# Fitting an antibody Fv to a ribosome-associated protein

The target is a ribosome-associated protein from Actinomycetes: MAGRIDAGDHRLSYSVGDPAPSLRPGRSGHDEPMRDVEIQDDSIRLGQFLKLADLAADGGDARELLGAGEVTVNGEPESRRGRQLVPGDVVTVGEDGVRVFAPGA

The starting Fv, numbered sequentially along each chain: VH: QVQLQQSGPRLVRPSQTLSLTCAISGDSITNRDHYWSWIRQSPSRGLEWLGRTAPRASATNKYAVSVESRITVNPDTSRNQFTLQLNSVTPEDTALYYCAREYDSESRQIGFDYWGQGTLVTVSS VL: QSALTQPASVSGSPGQSITISCTGTSSDIGLYNYVHWYQQHPDKAPKVLLYENSKRPSGVSSRFSGSKSGNTASLTISGLQAEDQADYHCQSDLRNSRSVFGGGTKLTVL

Predicted starting complex, target first:
């Protein structure tokens, strides 16, 4: 998967920014669809989510990923395992991304 | 017993770089549940968190928006210490500077549970 | 980052209960932001008093309690004692992994 330009403050390569129905040329290709991972409560801590989402095999693996700087939350690097996640947050490890989902959110 | 011992100059001229060091004893800077921050205090602004370093992942360092263009916090694992560098200081950077340990684990976030003794830094001609 | 809003001062007599508020915007204090509280005596560094809104570290009296509702966190001190005279600071653990403190509250025990 090729890297994308800065997506945090949404500066796409000129495919967005118009109101209403887009008149832009059709897009070529799409990134792999991001999967949702359901949580049971209204929030979850990052270290626990990495395990729940199968991004880390266990707590030791989660600690190594976070310490290596390979994890982002909403596009920003995060090292804190206790970082609280809520529905709509996006967690990535390398290029593998998942979204936090809660029913009724 | 965990102790954070600060050192660095007390007087810095405007436009220069403020540099402070925090030496850690009784703990390891690489402890996985411990993060290392600088916080300053002034009568006009109270306590102000400046930034944090994660020892093995400096790309995950986080800084307060108000100073993020001028600040660097760096660990030195071989000396078990970390530093603050704040560039282009003005008199508004005059404050009592603290280093602090931040506790954050999968089970809880306790906040800043150990603090250095404080260093009063004056920025003046 | 804006400072969280705390009253500049509060006072109470020994034995009374007092409450210190800490208010932010919805992005500073919301449903899932943790708020921590610190006690600071004169010429000393702050000491963590409550964490995760209401939890007490070992050694902190049960006279100290905390809560959060809407965009406001509250610290309550029951059975006020002379040694409680200090500055009290709230801190929010923001959703973007940054931290912000309140302006501080000076508690005077009458």
């Amino acid at each position: 998967m090729a890297g994308r330009i800065d997506a945090g403050d949404h500066r796409l390569s000129y495919s967005v920014g118009d109101p209403a129905p887009s008149l832009r040329p059709g897009r070529s290709g799409h990134d792999e669809p991001m999967r949702d991972v359901e949580i049971q409560d209204d929030s979850i801590r990052l270290g626990q989510f990495l395990k729940l989402a199968d991004l880390a095999a266990d707590g030791g693996d989660a600690r190594e990923l976070l310490g290596a700087g390979e994890v982002t939350v909403n596009g920003e690097p995060e090292s804190r395992r206790g970082r609280q996640l809520v529905p709509g947050d996006v967690v990535t490890v390398g290029e593998d991304g998942v979204r936090v989902f809660a029913p009724g959110a | 017993q965990v102790q954070l011992q600060q050192s660095g100059p007390r007087l810095v001229r405007p436009s220069q770089t403020l540099s402070l060091t925090c030496a850690i004893s009784g703990d390891s800077i690489t402890n996985r549940d411990h993060y290392w921050s600088w916080i300053r205090q002034s009568p006009s602004r109270g306590l102000e968190w400046l930034g944090r370093t994660a020892p093995r992942a400096s790309a995950t360092n986080k800084y307060a928006v108000s100073v993020e263009s001028r600040i660097t916090v760096n660990p030195d694992t071989s000396r078990n210490q970390f530093t603050l560098q704040l560039n282009s200081v003005t008199p508004e950077d005059t404050a009592l500077y603290y280093c602090a340990r931040e506790y954050d684990s999968e089970s809880r976030q306790i906040g800043f549970d150990y603090w250095g003794q404080g260093t009063l830094v004056t920025v003046s001609s | 980052q804006s400072a969280l809003t705390q009253p500049a001062s509060v006072s109470g007599s020994p034995g009374q209960s007092i409450t210190i508020s800490c208010t932010g915007t919805s992005s500073d204090i919301g449903l899932y932001n943790y708020v921590h509280w610190y006690q600071q005596h004169p010429d000393k560094a702050p000491k963590v008093l409550l964490y995760e809104n209401s939890k007490r570290p070992s050694g902190v009296s049960s006279r100290f309690s905390g809560s959060k509702s809407g965009n406001t966190a509250s610290l309550t001190i029951s059975g006020l004692q002379a040694e409680d005279q200090a500055d009290y600071h709230c801190q929010s653990d923001l959703r973007n992994s940054r931290s912000v403190f309140g302006g501080g509250t000076k508690l005077t025990v009458l």

Every structure and outcome here is computed rather than measured.

## Trial 1

Heavy-chain T60 touches target P77 and E78 and hydrogen-bonds to S79, while heavy-chain Q109 meets target G82. Is T60L+Q109Y positive, negative or null for affinity?

Prediction: Null, most likely, so the starting design remains the template. L60 trades its hydrogen bond for contact with target G67 and G69, and Y109 leans on target R80, which loses its salt bridge to heavy-chain E102. Gains and losses may cancel.

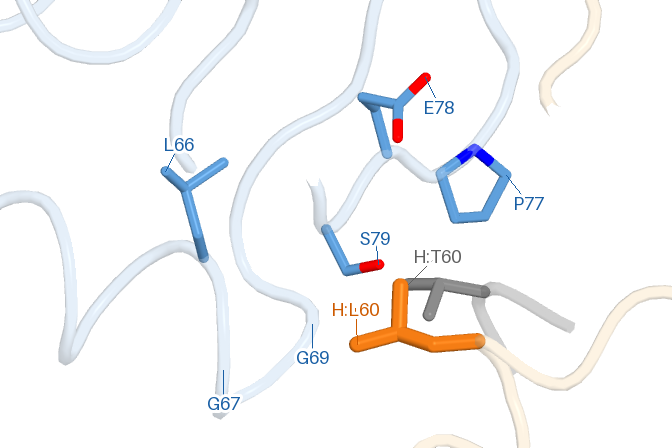
Heavy-chain T60L, old side chain gray and new orange, beside target G67, G69 and S79 in blue. The close-ups each come from a single predicted structure, whose polar contacts are dashed; the text goes by what most predictions agree on, which may be fewer bonds.

## Trial 2

Heavy-chain E102 forms a salt bridge with target R80. Would E102Q tighten or loosen the grip?

Prediction: Loosen it. No reliable pose emerges. Since trial 1 tolerates losing the bridge itself, negative charge near R80 may be what matters.

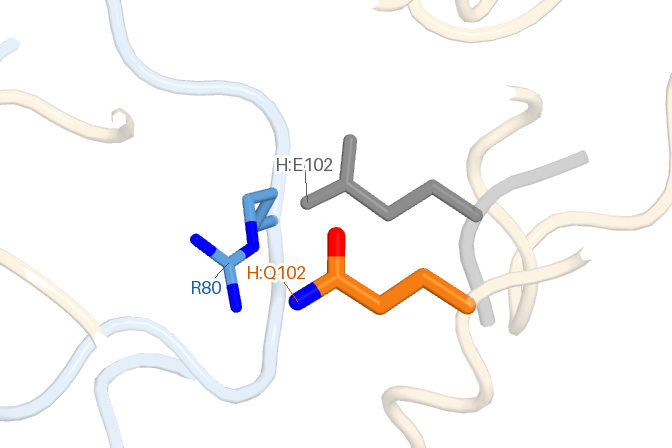
Heavy-chain E102Q with target R80.

## Trial 3

Heavy-chain S105, in CDR-H3, only grazes target R45, R81 and G82. Gain, loss or no change from S105T?

Prediction: Gain, and the swap enters the template. T105 rests against target R81, its extra methyl group probably filling spare room. Neighbouring heavy-chain E106 gains a backbone hydrogen bond to target Q48 but loses its salt bridge to K51.

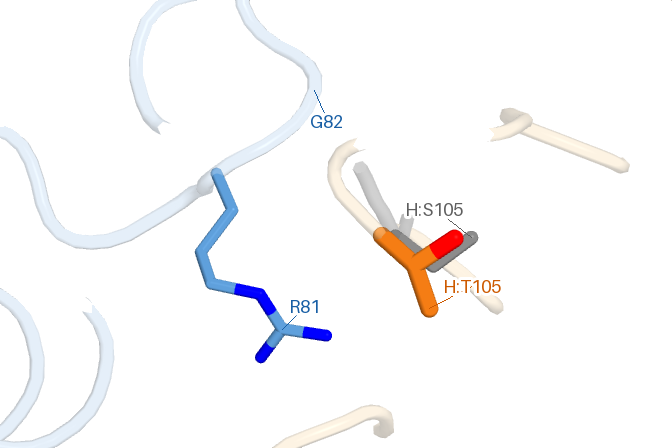
Heavy-chain S105T with target R81 and G82.

## Trial 4

Heavy-chain A57 touches target A68, and light-chain Y32 lies against target D42, S43 and V86. Does A57G+Y32F strengthen or weaken binding?

Prediction: It weakens binding greatly, leaving the pose uncertain. Glycine may slacken CDR-H2, or the tyrosine hydroxyl may be missed; the effects cannot be separated.

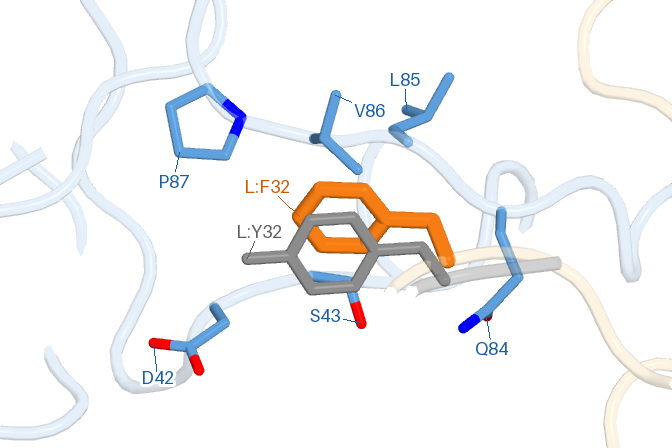
Light-chain Y32F, laid onto the earlier pose, with target D42, S43 and V86.

## Trial 5

Heavy-chain T60 hydrogen-bonds to target S79, and light-chain Y32 covers target D42, S43 and V86. What happens to binding with T60H+Y32V?

Prediction: It likely goes down. H60 loses the hydrogen bond, and V32 no longer reaches D42. Trial 1 tolerates losing that bond, which casts suspicion on the missing tyrosine.

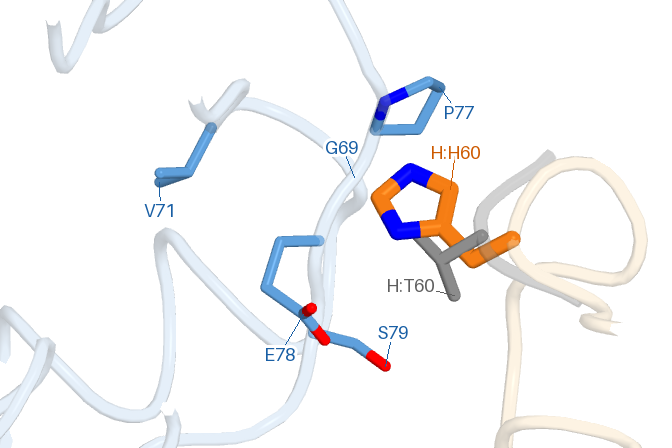
Heavy-chain T60H with target G69, P77 and S79.

## Trial 6

Heavy-chain Y35 contacts target S79 and R80, while light-chain R95 pairs with target D89. How would you rate Y35W+R95Y for affinity?

Prediction: Negative, most likely. The Fv docks differently, with W35 against target G60 and R63 and Y95 hardly engaged. Tryptophan's bulk or the lost salt bridge could be responsible.

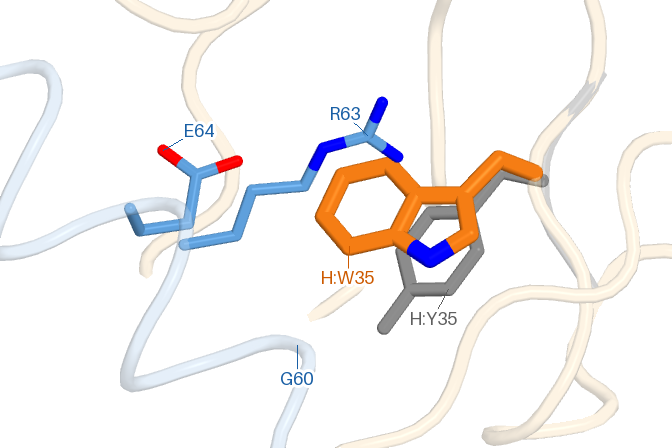
Heavy-chain Y35W, with the old binder laid onto the new pose, near target G60, R63 and E64.

## Trial 7

Heavy-chain Q109 hydrogen-bonds to the backbone of target G82. Would Q109R tighten or loosen the hold?

Prediction: Loosen it. R109 still touches G82 but brings positive charge near target R80, which loses its salt bridge to light-chain D93. Repulsion is the likely cause.

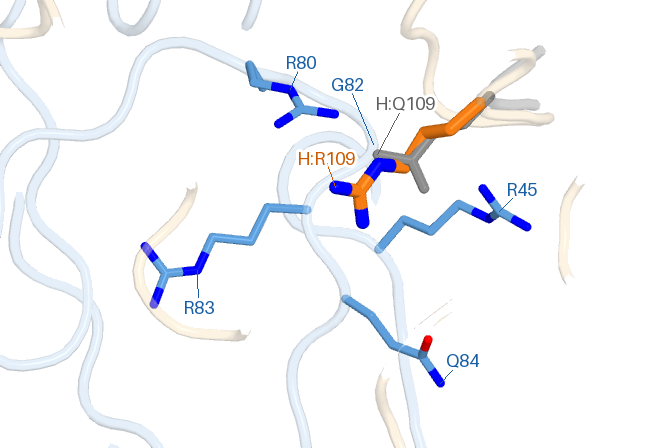
Heavy-chain Q109R with target R80 and G82.

## Trial 8

Light-chain E52, in CDR-L2, makes a salt bridge with target R45. Gain, loss or no change from E52Y?

Prediction: A large loss. The complex cannot be modelled with confidence, but a bulky neutral ring presumably offers R45 a poor substitute for a carboxylate.

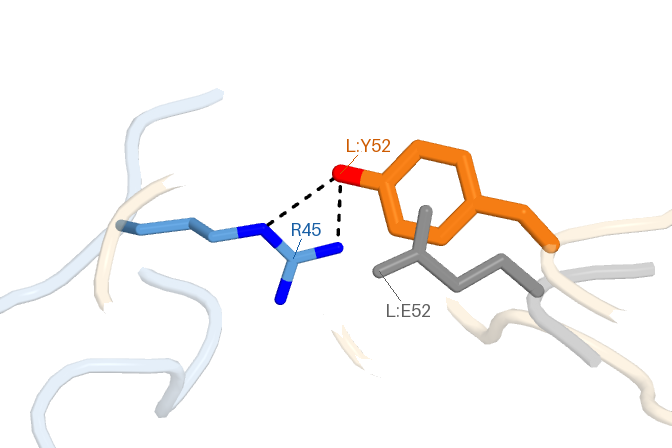
Light-chain E52Y with target R45.

## Trial 9

In CDR-H1, heavy-chain R32 pairs with target E64, and heavy-chain Y35 hydrogen-bonds to the backbone of target S79. Does R32L+Y35H strengthen or weaken binding?

Prediction: It strengthens binding greatly, and both swaps join the template. L32 settles against target R63, while H35 hydrogen-bonds to S79 and touches target R80. Shedding positive charge near the target's arginines may help, as may the smaller ring, but neither swap is tested alone.

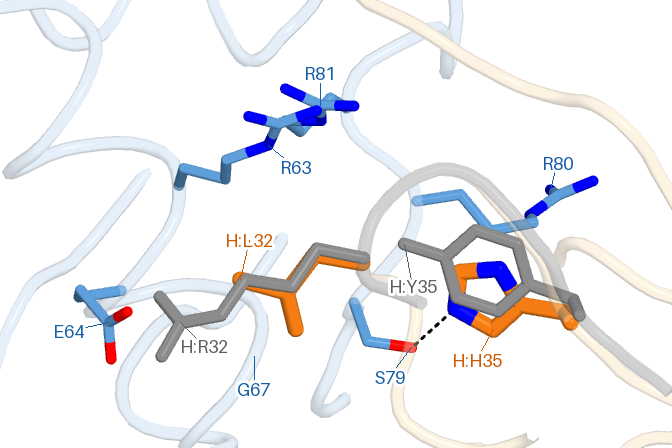
Heavy-chain R32L+Y35H with target R63, E64, S79 and R80.

## Trial 10

Heavy-chain A57 sits against target A68. What happens to binding with A57S?

Prediction: It likely stays put, and the template keeps alanine. S57 merely brushes target G67, suggesting that the A68 contact contributes little.

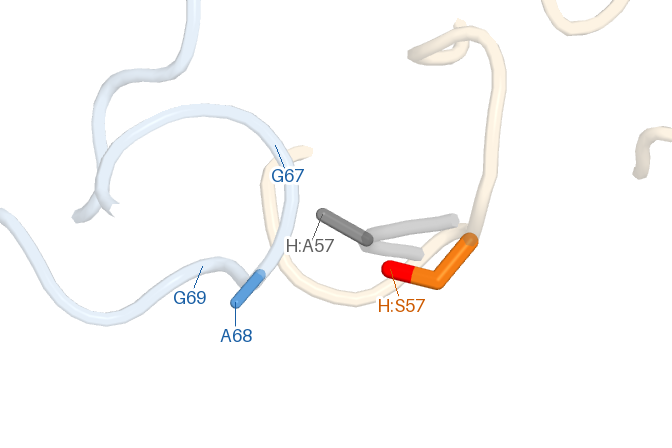
Heavy-chain A57S with target G67, A68 and G69.

## Trial 11

Heavy-chain T60 lies along target P77 to S79, and heavy-chain S107 hydrogen-bonds through its backbone to target R45. Is T60I+S107K positive, negative or null for affinity?

Prediction: Null, most likely; neither swap is kept. I60 contacts target G69 and S79. K107 preserves the backbone bond, which probably depends little on the side chain.

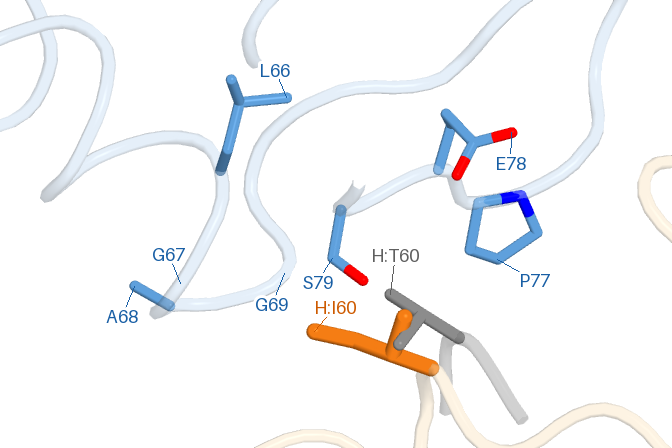
Heavy-chain T60I with target G69 and S79.

## Trial 12

Light-chain L31, in CDR-L1, has no lasting contact with the target. Gain, loss or no change from L31G?

Prediction: Gain, and the template takes the swap. G31 only skims target V86, but neighbouring light-chain Y32 regains contacts with target D42 and S43 that were lost in trial 9. Glycine may let the loop seat that ring better.

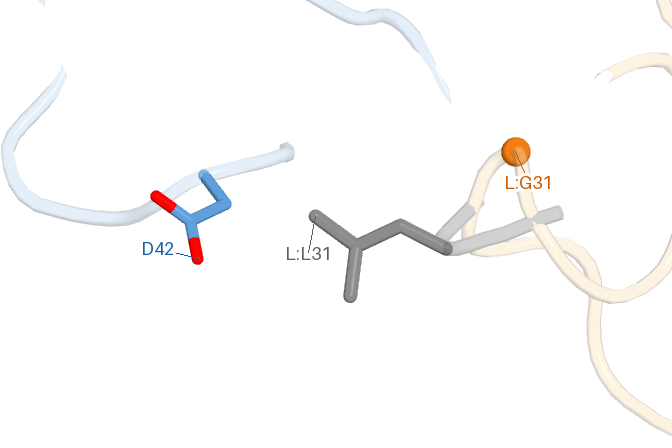
Light-chain L31G with target D42.

## Trial 13

Heavy-chain T60 still touches target P77 and E78 and hydrogen-bonds to S79. Would T60L alone tighten or loosen the grip?

Prediction: Neither, likely, so threonine stays. L60 touches the same residues plus target G69, perhaps offsetting the lost hydrogen bond.

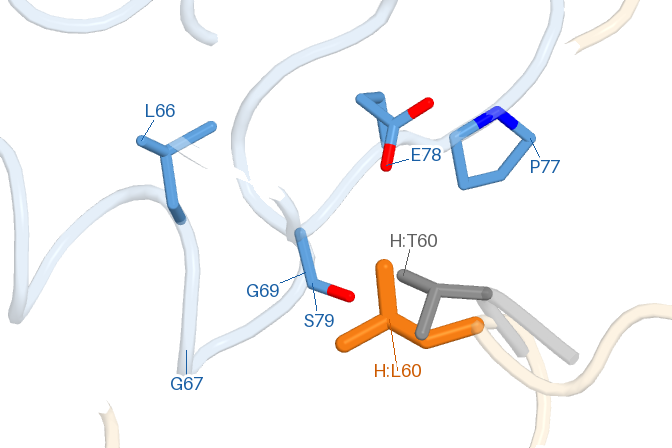
Heavy-chain T60L with target G69, P77, E78 and S79.

## Trial 14

Heavy-chain H35 hydrogen-bonds to target S79 and touches R80; light-chain P57 makes no consistent target contact. Does H35Q+P57E strengthen or weaken binding?

Prediction: It weakens binding. Q35 keeps R80 but lets go of S79, and E57 remains uninvolved. Losing S79 is the likelier cause, though P57E could act indirectly.

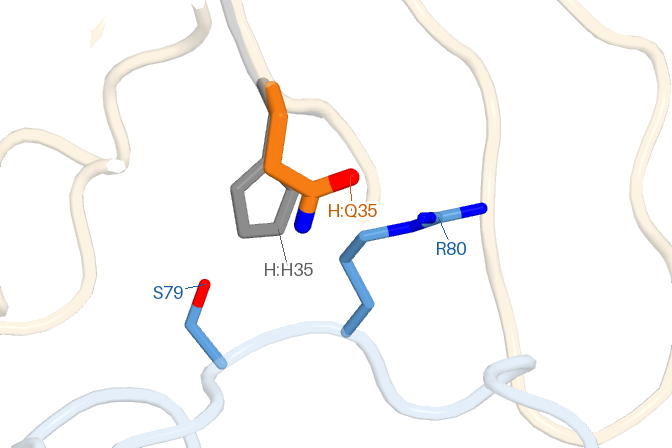
Heavy-chain H35Q with target S79 and R80.

## Trial 15

Heavy-chain D33 forms salt bridges with target R63 and R81. What happens to binding with D33Y?

Prediction: It likely drops sharply. Y33 lies against both arginines, but packing apparently cannot replace charge pairing.

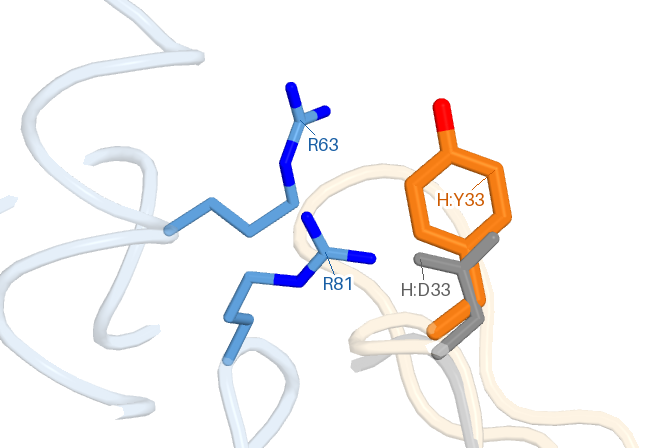
Heavy-chain D33Y with target R63 and R81.

## What this target wants

The best design carries heavy-chain R32L+Y35H+S105T and light-chain L31G, and is predicted to bind far better than the start: VH: QVQLQQSGPRLVRPSQTLSLTCAISGDSITNLDHHWSWIRQSPSRGLEWLGRTAPRASATNKYAVSVESRITVNPDTSRNQFTLQLNSVTPEDTALYYCAREYDTESRQIGFDYWGQGTLVTVSS VL: QSALTQPASVSGSPGQSITISCTGTSSDIGGYNYVHWYQQHPDKAPKVLLYENSKRPSGVSSRFSGSKSGNTASLTISGLQAEDQADYHCQSDLRNSRSVFGGGTKLTVL

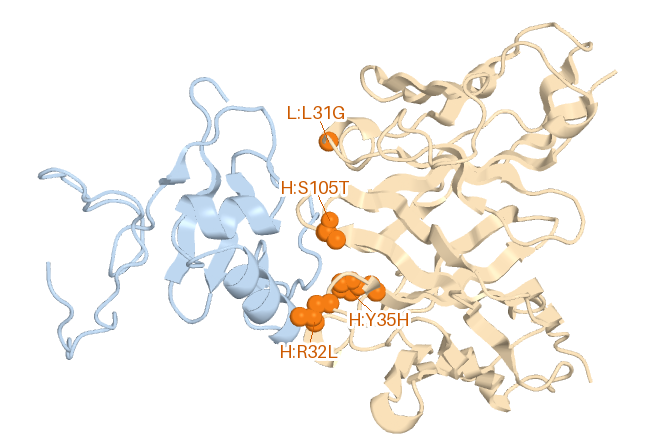
The final complex, target pale blue and binder pale orange, with side chains that differ from the start as orange spheres.

The predictions favor acidic side chains facing the target's arginines: heavy-chain D33 for target R63 and R81, light-chain E52 for target R45, and heavy-chain E102 for target R80. Heavy-chain D104 and light-chain D93 also pair with R80, though neither is varied.

Around these charges, they favor threonine at heavy-chain 105, leucine and histidine together at heavy-chain 32 and 35, and a flexible glycine beside light-chain Y32. That tyrosine and light-chain R95 seem worth keeping, although the evidence comes from paired swaps. Heavy-chain 60 accepts aliphatic replacements without predicted benefit.

They disfavor neutralizing the tested acids, especially with tyrosine, and adding positive charge beside target R80. More tentatively, they disfavor tryptophan or glutamine at heavy-chain 35.